# Mutating a nanobody against a DUF4259 protein from Pedococcus bigeumensis

The target, a DUF4259 domain-containing protein: MSTRPGTNGCLRRTRAGASRRLLAPSKEHRCHRLWRLEMGATGAGPFENDDALDFLDELEDSQHDVRRKRVESALDRVVRARGYIEAPTMSQAVAAAVVVAACDDFESVVRERNVPRWVDEEPIDVDEGLEELASQALHRALQSDDNELWELWAEGDGGERFTAKLTHYLDALGD

The starting binder, a nanobody (VHH): DVQLQASGGGSVQAGGSLRLSCVASQNIVSTAVMGWYRQVPGSQRERVALIVNDFIEYAGSVEGRFTISRDNAKNSIYLQMNNLKPEDSAVYYCRAYYYRRYWGQGTQVTVSS

The site was a largely helical surface of the target, including the loop from Gln143 to Asp146. In the starting model, binder Thr31 in CDR1 made backbone hydrogen bonds to target His139 and Gln143, while CDR2 lay against target Trp150 and the helix carrying Thr163. Binder Tyr37, Arg47 and Arg95 converged on target Asp171.

Residues are numbered sequentially along each chain, without an antibody numbering scheme. All structures were predicted, and every effect came from comparing modelled interfaces rather than from measurement.

## Candidate 1: E57I

Binder Glu57, in CDR2, only grazed target Ala164 and Thr167. With isoleucine there, the nanobody was predicted to bind more weakly than the starting design.

Ile57 packed against target Thr163 and Ala164, while binder Phe55 exchanged its contact with Ala164 for one with target Gly159. The added packing may have come at its neighbour's expense.

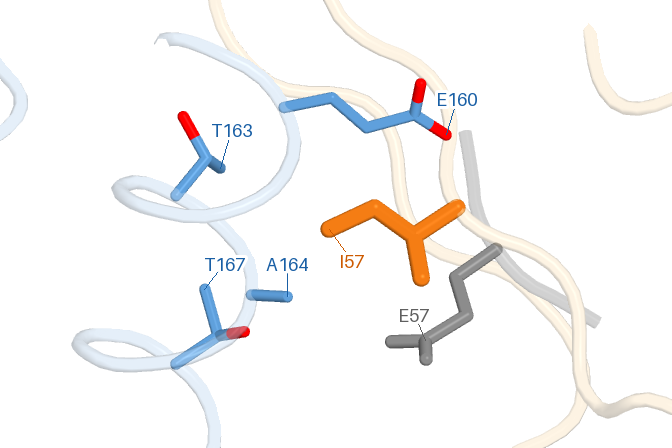
E57I beside target Glu160, Thr163, Ala164 and Thr167, with the old side chain gray, the new one orange and target residues blue. Only one of the repeated predictions is pictured each time, with dashes for its possible hydrogen bonds; only those that persist from model to model count as bonds in the text.

## Candidate 2: T31I/N53K

This pair replaced binder Thr31, with its backbone hydrogen bonds, and Asn53 in CDR2, which bonded to the backbone of target Leu142 and rested on Trp150. Predicted binding was far weaker.

The binder could not be placed reliably, so no new contacts could be read. Either small polar residue may have been hard to replace with a larger one.

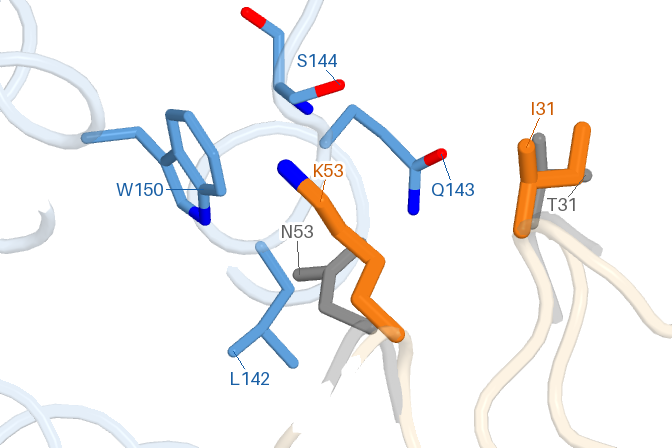
T31I/N53K laid onto the earlier pose, with target Leu142, Gln143, Ser144 and Trp150.

## Candidate 3: F55L/Y98F

Binder Phe55 in CDR2 lay against target Glu160, Thr163 and Ala164, and Tyr98 in CDR3 brushed target His139. The double mutant was predicted to bind far more tightly and became the current lead.

The binder shifted, bringing Leu55 against target Trp150, Gly159, Glu160 and Thr163. Binder Thr31 gained a hydrogen bond to target Asp145, and Val33 reached target His139. Lost were the bonds from Thr31 to target Gln143 and from Tyr37 to target Asp171, along with Leu50's packing against target Thr167. A smaller residue at 55 may have allowed better seating, but neither mutation was tested alone.

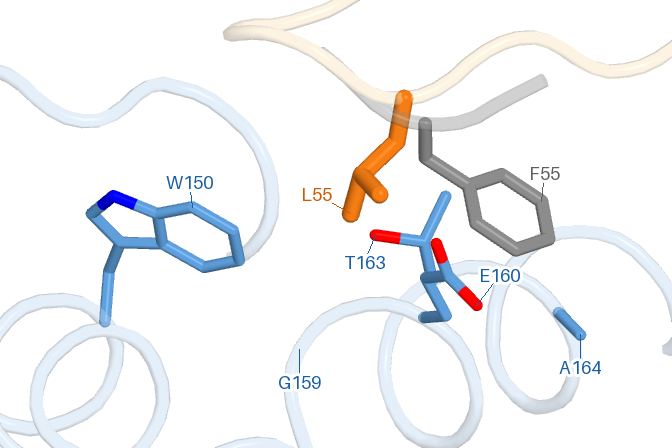
F55L with target Trp150, Gly159, Glu160, Thr163 and Ala164.

## Candidate 4: T31Y

In the current lead, binder Thr31 shared a backbone-to-backbone hydrogen bond with target Ser144 and also bonded to Asp145. Tyrosine made predicted binding much weaker.

Tyr31 kept the backbone bond and still touched Asp145, but no longer hydrogen-bonded to it. Threonine's hydroxyl sits close to the backbone, whereas tyrosine probably carried its own too far out.

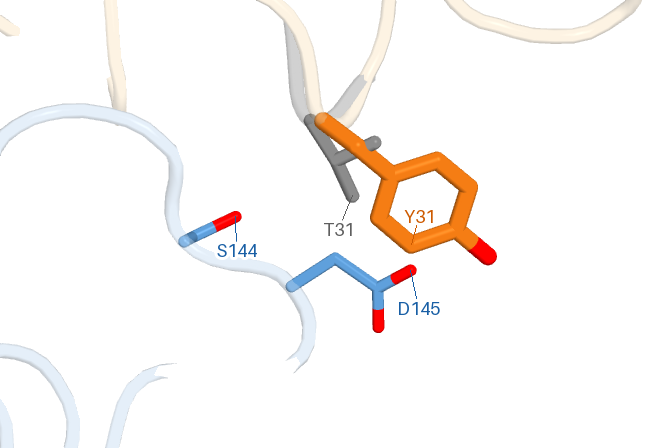
T31Y with target Ser144 and Asp145.

## Candidate 5: R95N

Binder Arg95, in CDR3, formed a hydrogen bond to target His139 and a salt bridge with Asp175. The asparagine variant was predicted to bind far more weakly.

Short and neutral, Asn95 found no stable partner. The binder moved, regaining some starting contacts with target Asp171 and Thr167 but losing those of Thr31 with target Asp145 and Val33 with target His139. Arginine's reach and charge seemed to anchor the current lead's pose.

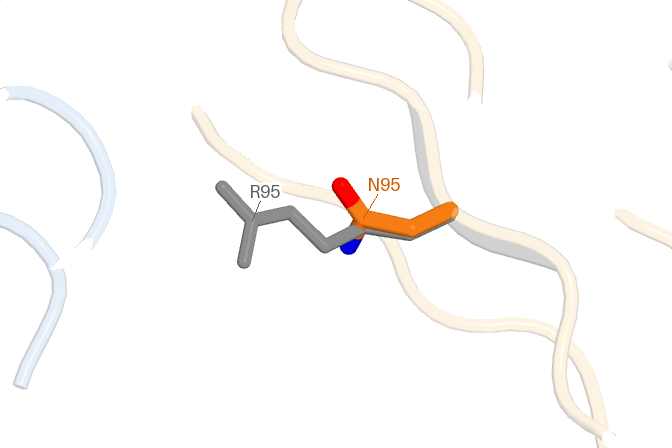
R95N with the old binder laid onto the new pose and no target residue near enough to draw.

## Candidate 6: L55I/Y99S

Binder Leu55 occupied the patch by target Trp150. Tyr99, in CDR3, packed against target Arg140 and Gln143, made a backbone bond to Gln143 and hydrogen-bonded to Asp146. Changing both weakened predicted binding.

Ile55 touched the same residues as leucine, whereas Ser99 retained only the backbone bond. Loss of the phenolic ring was the likelier cause, although isoleucine's branching could have contributed.

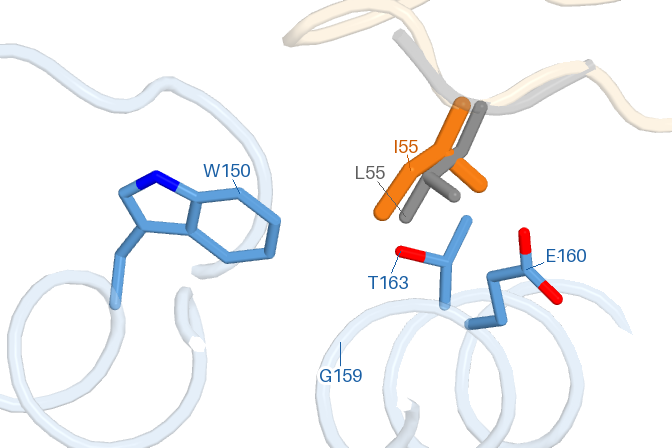
L55I with target Trp150, Gly159, Glu160 and Thr163.

## Candidate 7: V33I

Binder Val33, in CDR1, nestled against target His139, Leu142 and Gln143. With isoleucine, the design was predicted to bind far more weakly.

No dependable pose emerged to explain this. That one extra carbon mattered so much suggested a snug space.

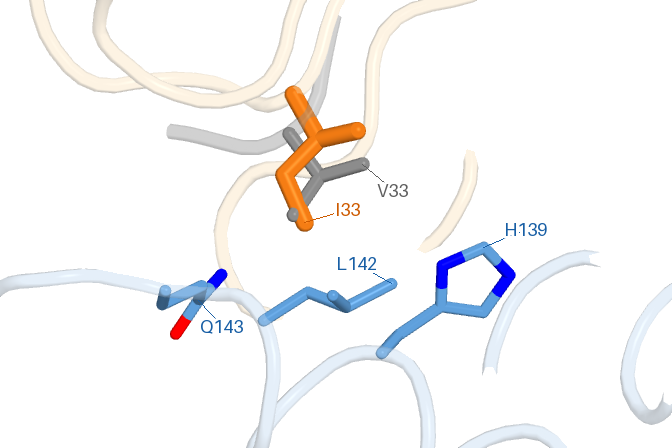
V33I with target His139, Leu142 and Gln143.

## Candidate 8: T31N/L55R

These mutations replaced binder Thr31, at target Ser144 and Asp145, and Leu55, between target Trp150 and Thr163. Much weaker binding was predicted.

Asn31 still touched Asp145 but lost both hydrogen bonds to the loop, a plausible cause. Arg55 kept leucine's neighbours without forming a salt bridge to target Glu160, so its charge may have gone uncompensated.

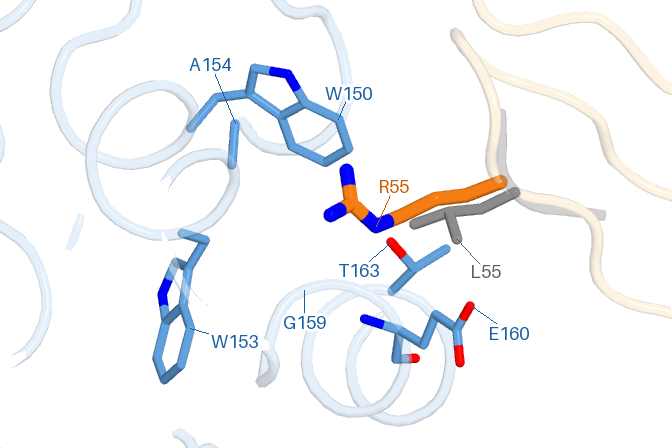
L55R with target Trp150, Trp153, Ala154, Gly159, Glu160 and Thr163.

## Candidate 9: V52Y/Y99F

Binder Val52, in CDR2, made only glancing contact with target Leu142 and Thr163, while Tyr99 spanned target Arg140, Gln143 and Asp146. This candidate was predicted to bind far more weakly than the current lead.

Its placement was too uncertain to interpret. Crowding at 52 and removal of the hydroxyl at 99 were both possible causes.

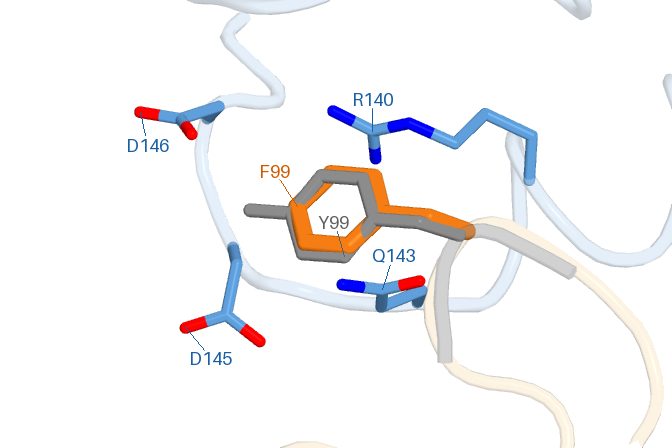
Y99F laid onto the earlier pose, with target Arg140, Gln143, Asp145 and Asp146.

## Candidate 10: T31G/V33W

Both mutations fell in the binder's CDR1, where Thr31 held target Ser144 and Asp145, and Val33 met target His139, Leu142 and Gln143. The prediction was for weaker binding.

Gly31 scarcely reached the loop, and Trp33 packed against only His139 and Leu142. Binder Tyr99 gained a hydrogen bond to target Gln143, but framework residues Tyr37 and Arg47 lost their bonds to target Asp175. The bulky indole may have eased the framework away.

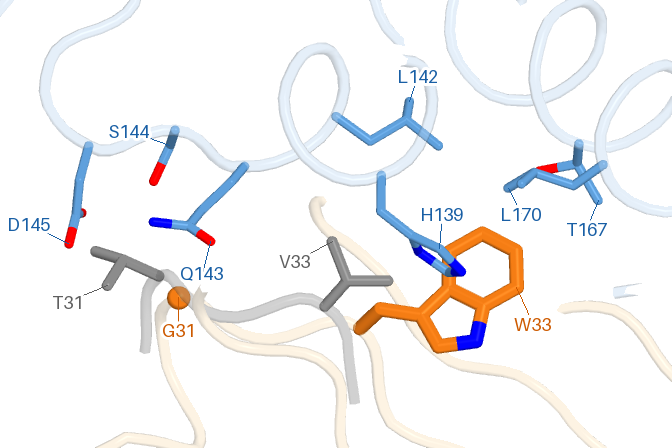
T31G/V33W with target His139, Leu142 through Asp145, Thr167 and Leu170.

## Candidate 11: N53L/F98V

Binder Asn53 hydrogen-bonded to target Ser144 and leaned on Trp150, while Phe98 skimmed target Gln143 and Asp145. Together, the replacements greatly weakened predicted binding.

The complex had no trustworthy arrangement. Leucine's side chain cannot hydrogen-bond, which may have mattered, but as in candidate 2, the loss of Asn53 was not isolated.

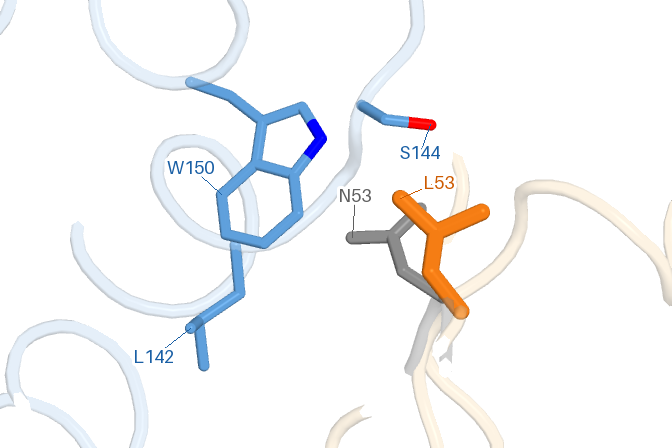
N53L laid onto the earlier pose, with target Leu142, Ser144 and Trp150.

## Candidate 12: L55K/Y99F

Binder Leu55 counted target Trp150 among its partners, and Tyr99 reached target Arg140, Gln143 and Asp146. With lysine and phenylalanine in their places, the nanobody was predicted to bind much more weakly.

Lys55 lost Trp150. Phe99 kept Gln143 but lost the packing against Arg140 and, lacking a hydroxyl, the bond to Asp146. Either mutation could have accounted for the decline.

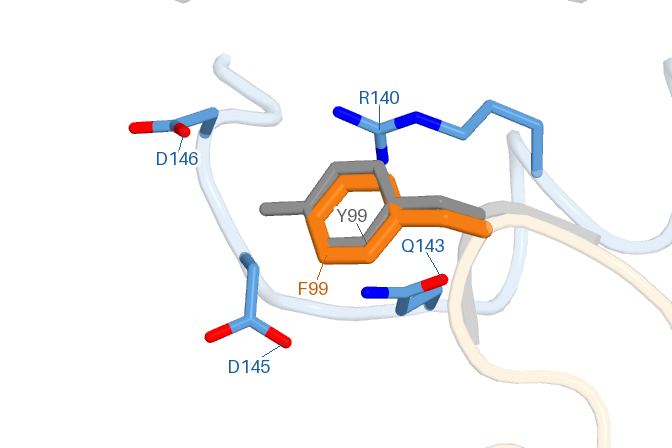
Y99F with target Arg140, Gln143, Asp145 and Asp146.

## Candidate 13: F98Y/R101K

In the binder's CDR3, Phe98 lay at the fringe of target Gln143 and Asp145, while Arg101 formed salt bridges with target Glu132 and Asp175 and a hydrogen bond to Ser135. Predicted to bind more tightly, this candidate became the current lead.

The restored Tyr98 packed against Gln143, Lys101 preserved arginine's interactions, and binder Arg47 gained a bond to the backbone of target Thr167. These additions may explain the gain, though the credit could not be divided between the mutations.

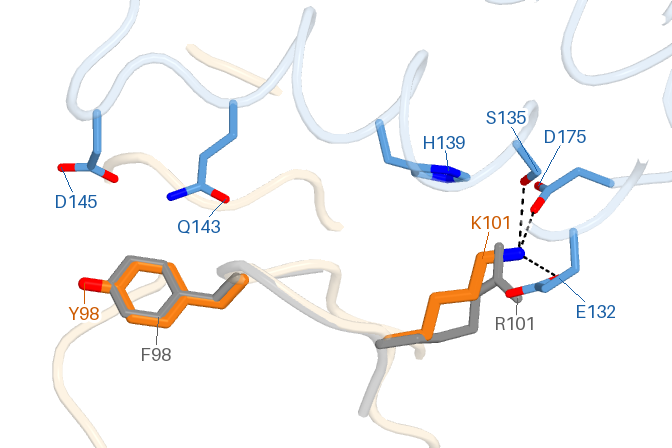
F98Y/R101K with target Glu132, Ser135, His139, Gln143, Asp145 and Asp175.

## Candidate 14: Y97S

Binder Tyr97, in CDR3, lay along target Gln136, His139 and Arg140 and hydrogen-bonded to the backbone of Gln136. Serine left predicted binding far weaker.

Ser97 contacted only His139, to which it hydrogen-bonded, and binder Lys101 lost its bond to target Ser135. A new bond from Tyr98 to target Asp145 apparently could not make up for the ring's coverage of the helix.

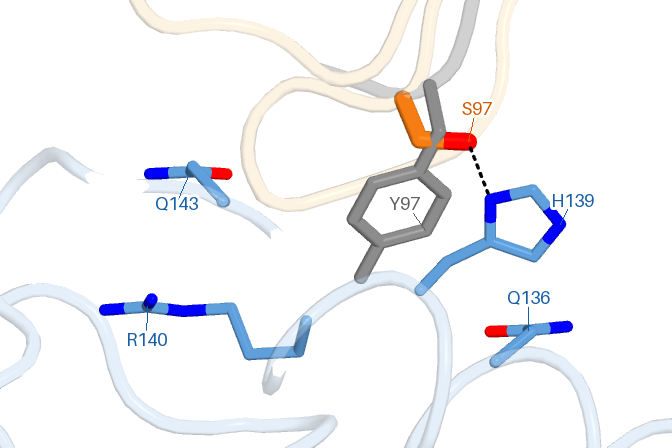
Y97S with target Gln136, His139, Arg140 and Gln143.

## Candidate 15: L55N

Binder Leu55 still rested against target Trp150, Gly159, Glu160 and Thr163. The asparagine variant was predicted to bind more tightly, and the mutation was kept.

Asn55 gave up Trp150 and Gly159, stayed against Glu160 and Thr163, and added a hydrogen bond to Thr163. Similar to leucine in size, it probably suited this partly polar patch better.

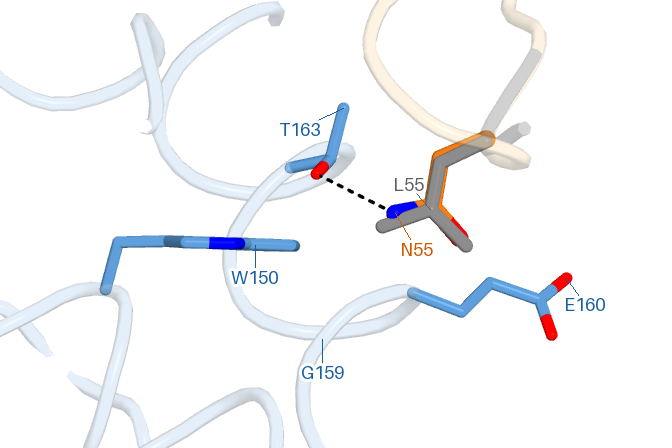
L55N with target Trp150, Gly159, Glu160 and Thr163.

## The resulting design: F55N/R101K

The best design overall: DVQLQASGGGSVQAGGSLRLSCVASQNIVSTAVMGWYRQVPGSQRERVALIVNDNIEYAGSVEGRFTISRDNAKNSIYLQMNNLKPEDSAVYYCRAYYYRKYWGQGTQVTVSS

Because position 98 had reverted to tyrosine, candidate 15 differed from the start only by F55N/R101K. It was predicted to bind far more tightly than the starting nanobody, and its interface was modelled with confidence.

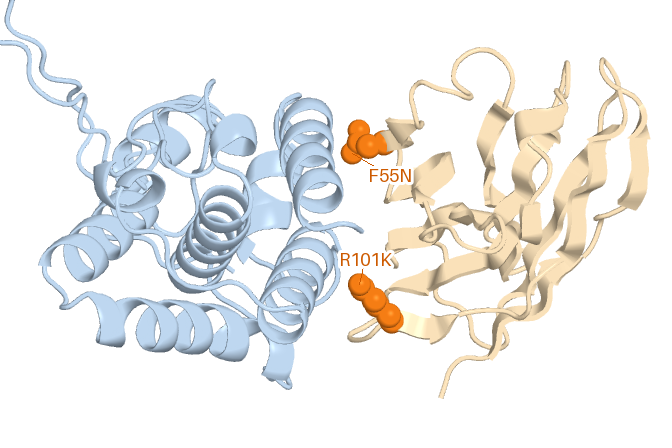
The final complex, with the target pale blue, the binder pale orange and side chains that differ from the start as orange spheres.

## What this target wants from a binder

The predictions favored positive side chains facing the target's acidic residues: binder Arg47 at Asp171 and Asp175, Arg95 at Asp175, and Lys101 at Glu132 and Asp175. They also favored tyrosines at binder positions 97 and 99, whose rings covered the target from Gln136 to Gln143 while offering hydroxyls for hydrogen bonds.

In CDR1 and CDR2, compact residues fared best: Thr31 bonding to target Ser144 and Asp145, Val33 fitting against target His139 and Leu142, Asn53 bonding to target Ser144, and Asn55 bonding to target Thr163.

The predictions argued against enlarging binder residues 31 or 33, shortening Arg95 or Tyr97, and replacing Glu57 with isoleucine. Positive charge at 55, bulk at 52 and replacement of Asn53 or Tyr99 also looked unfavorable, although that evidence came only from paired mutations.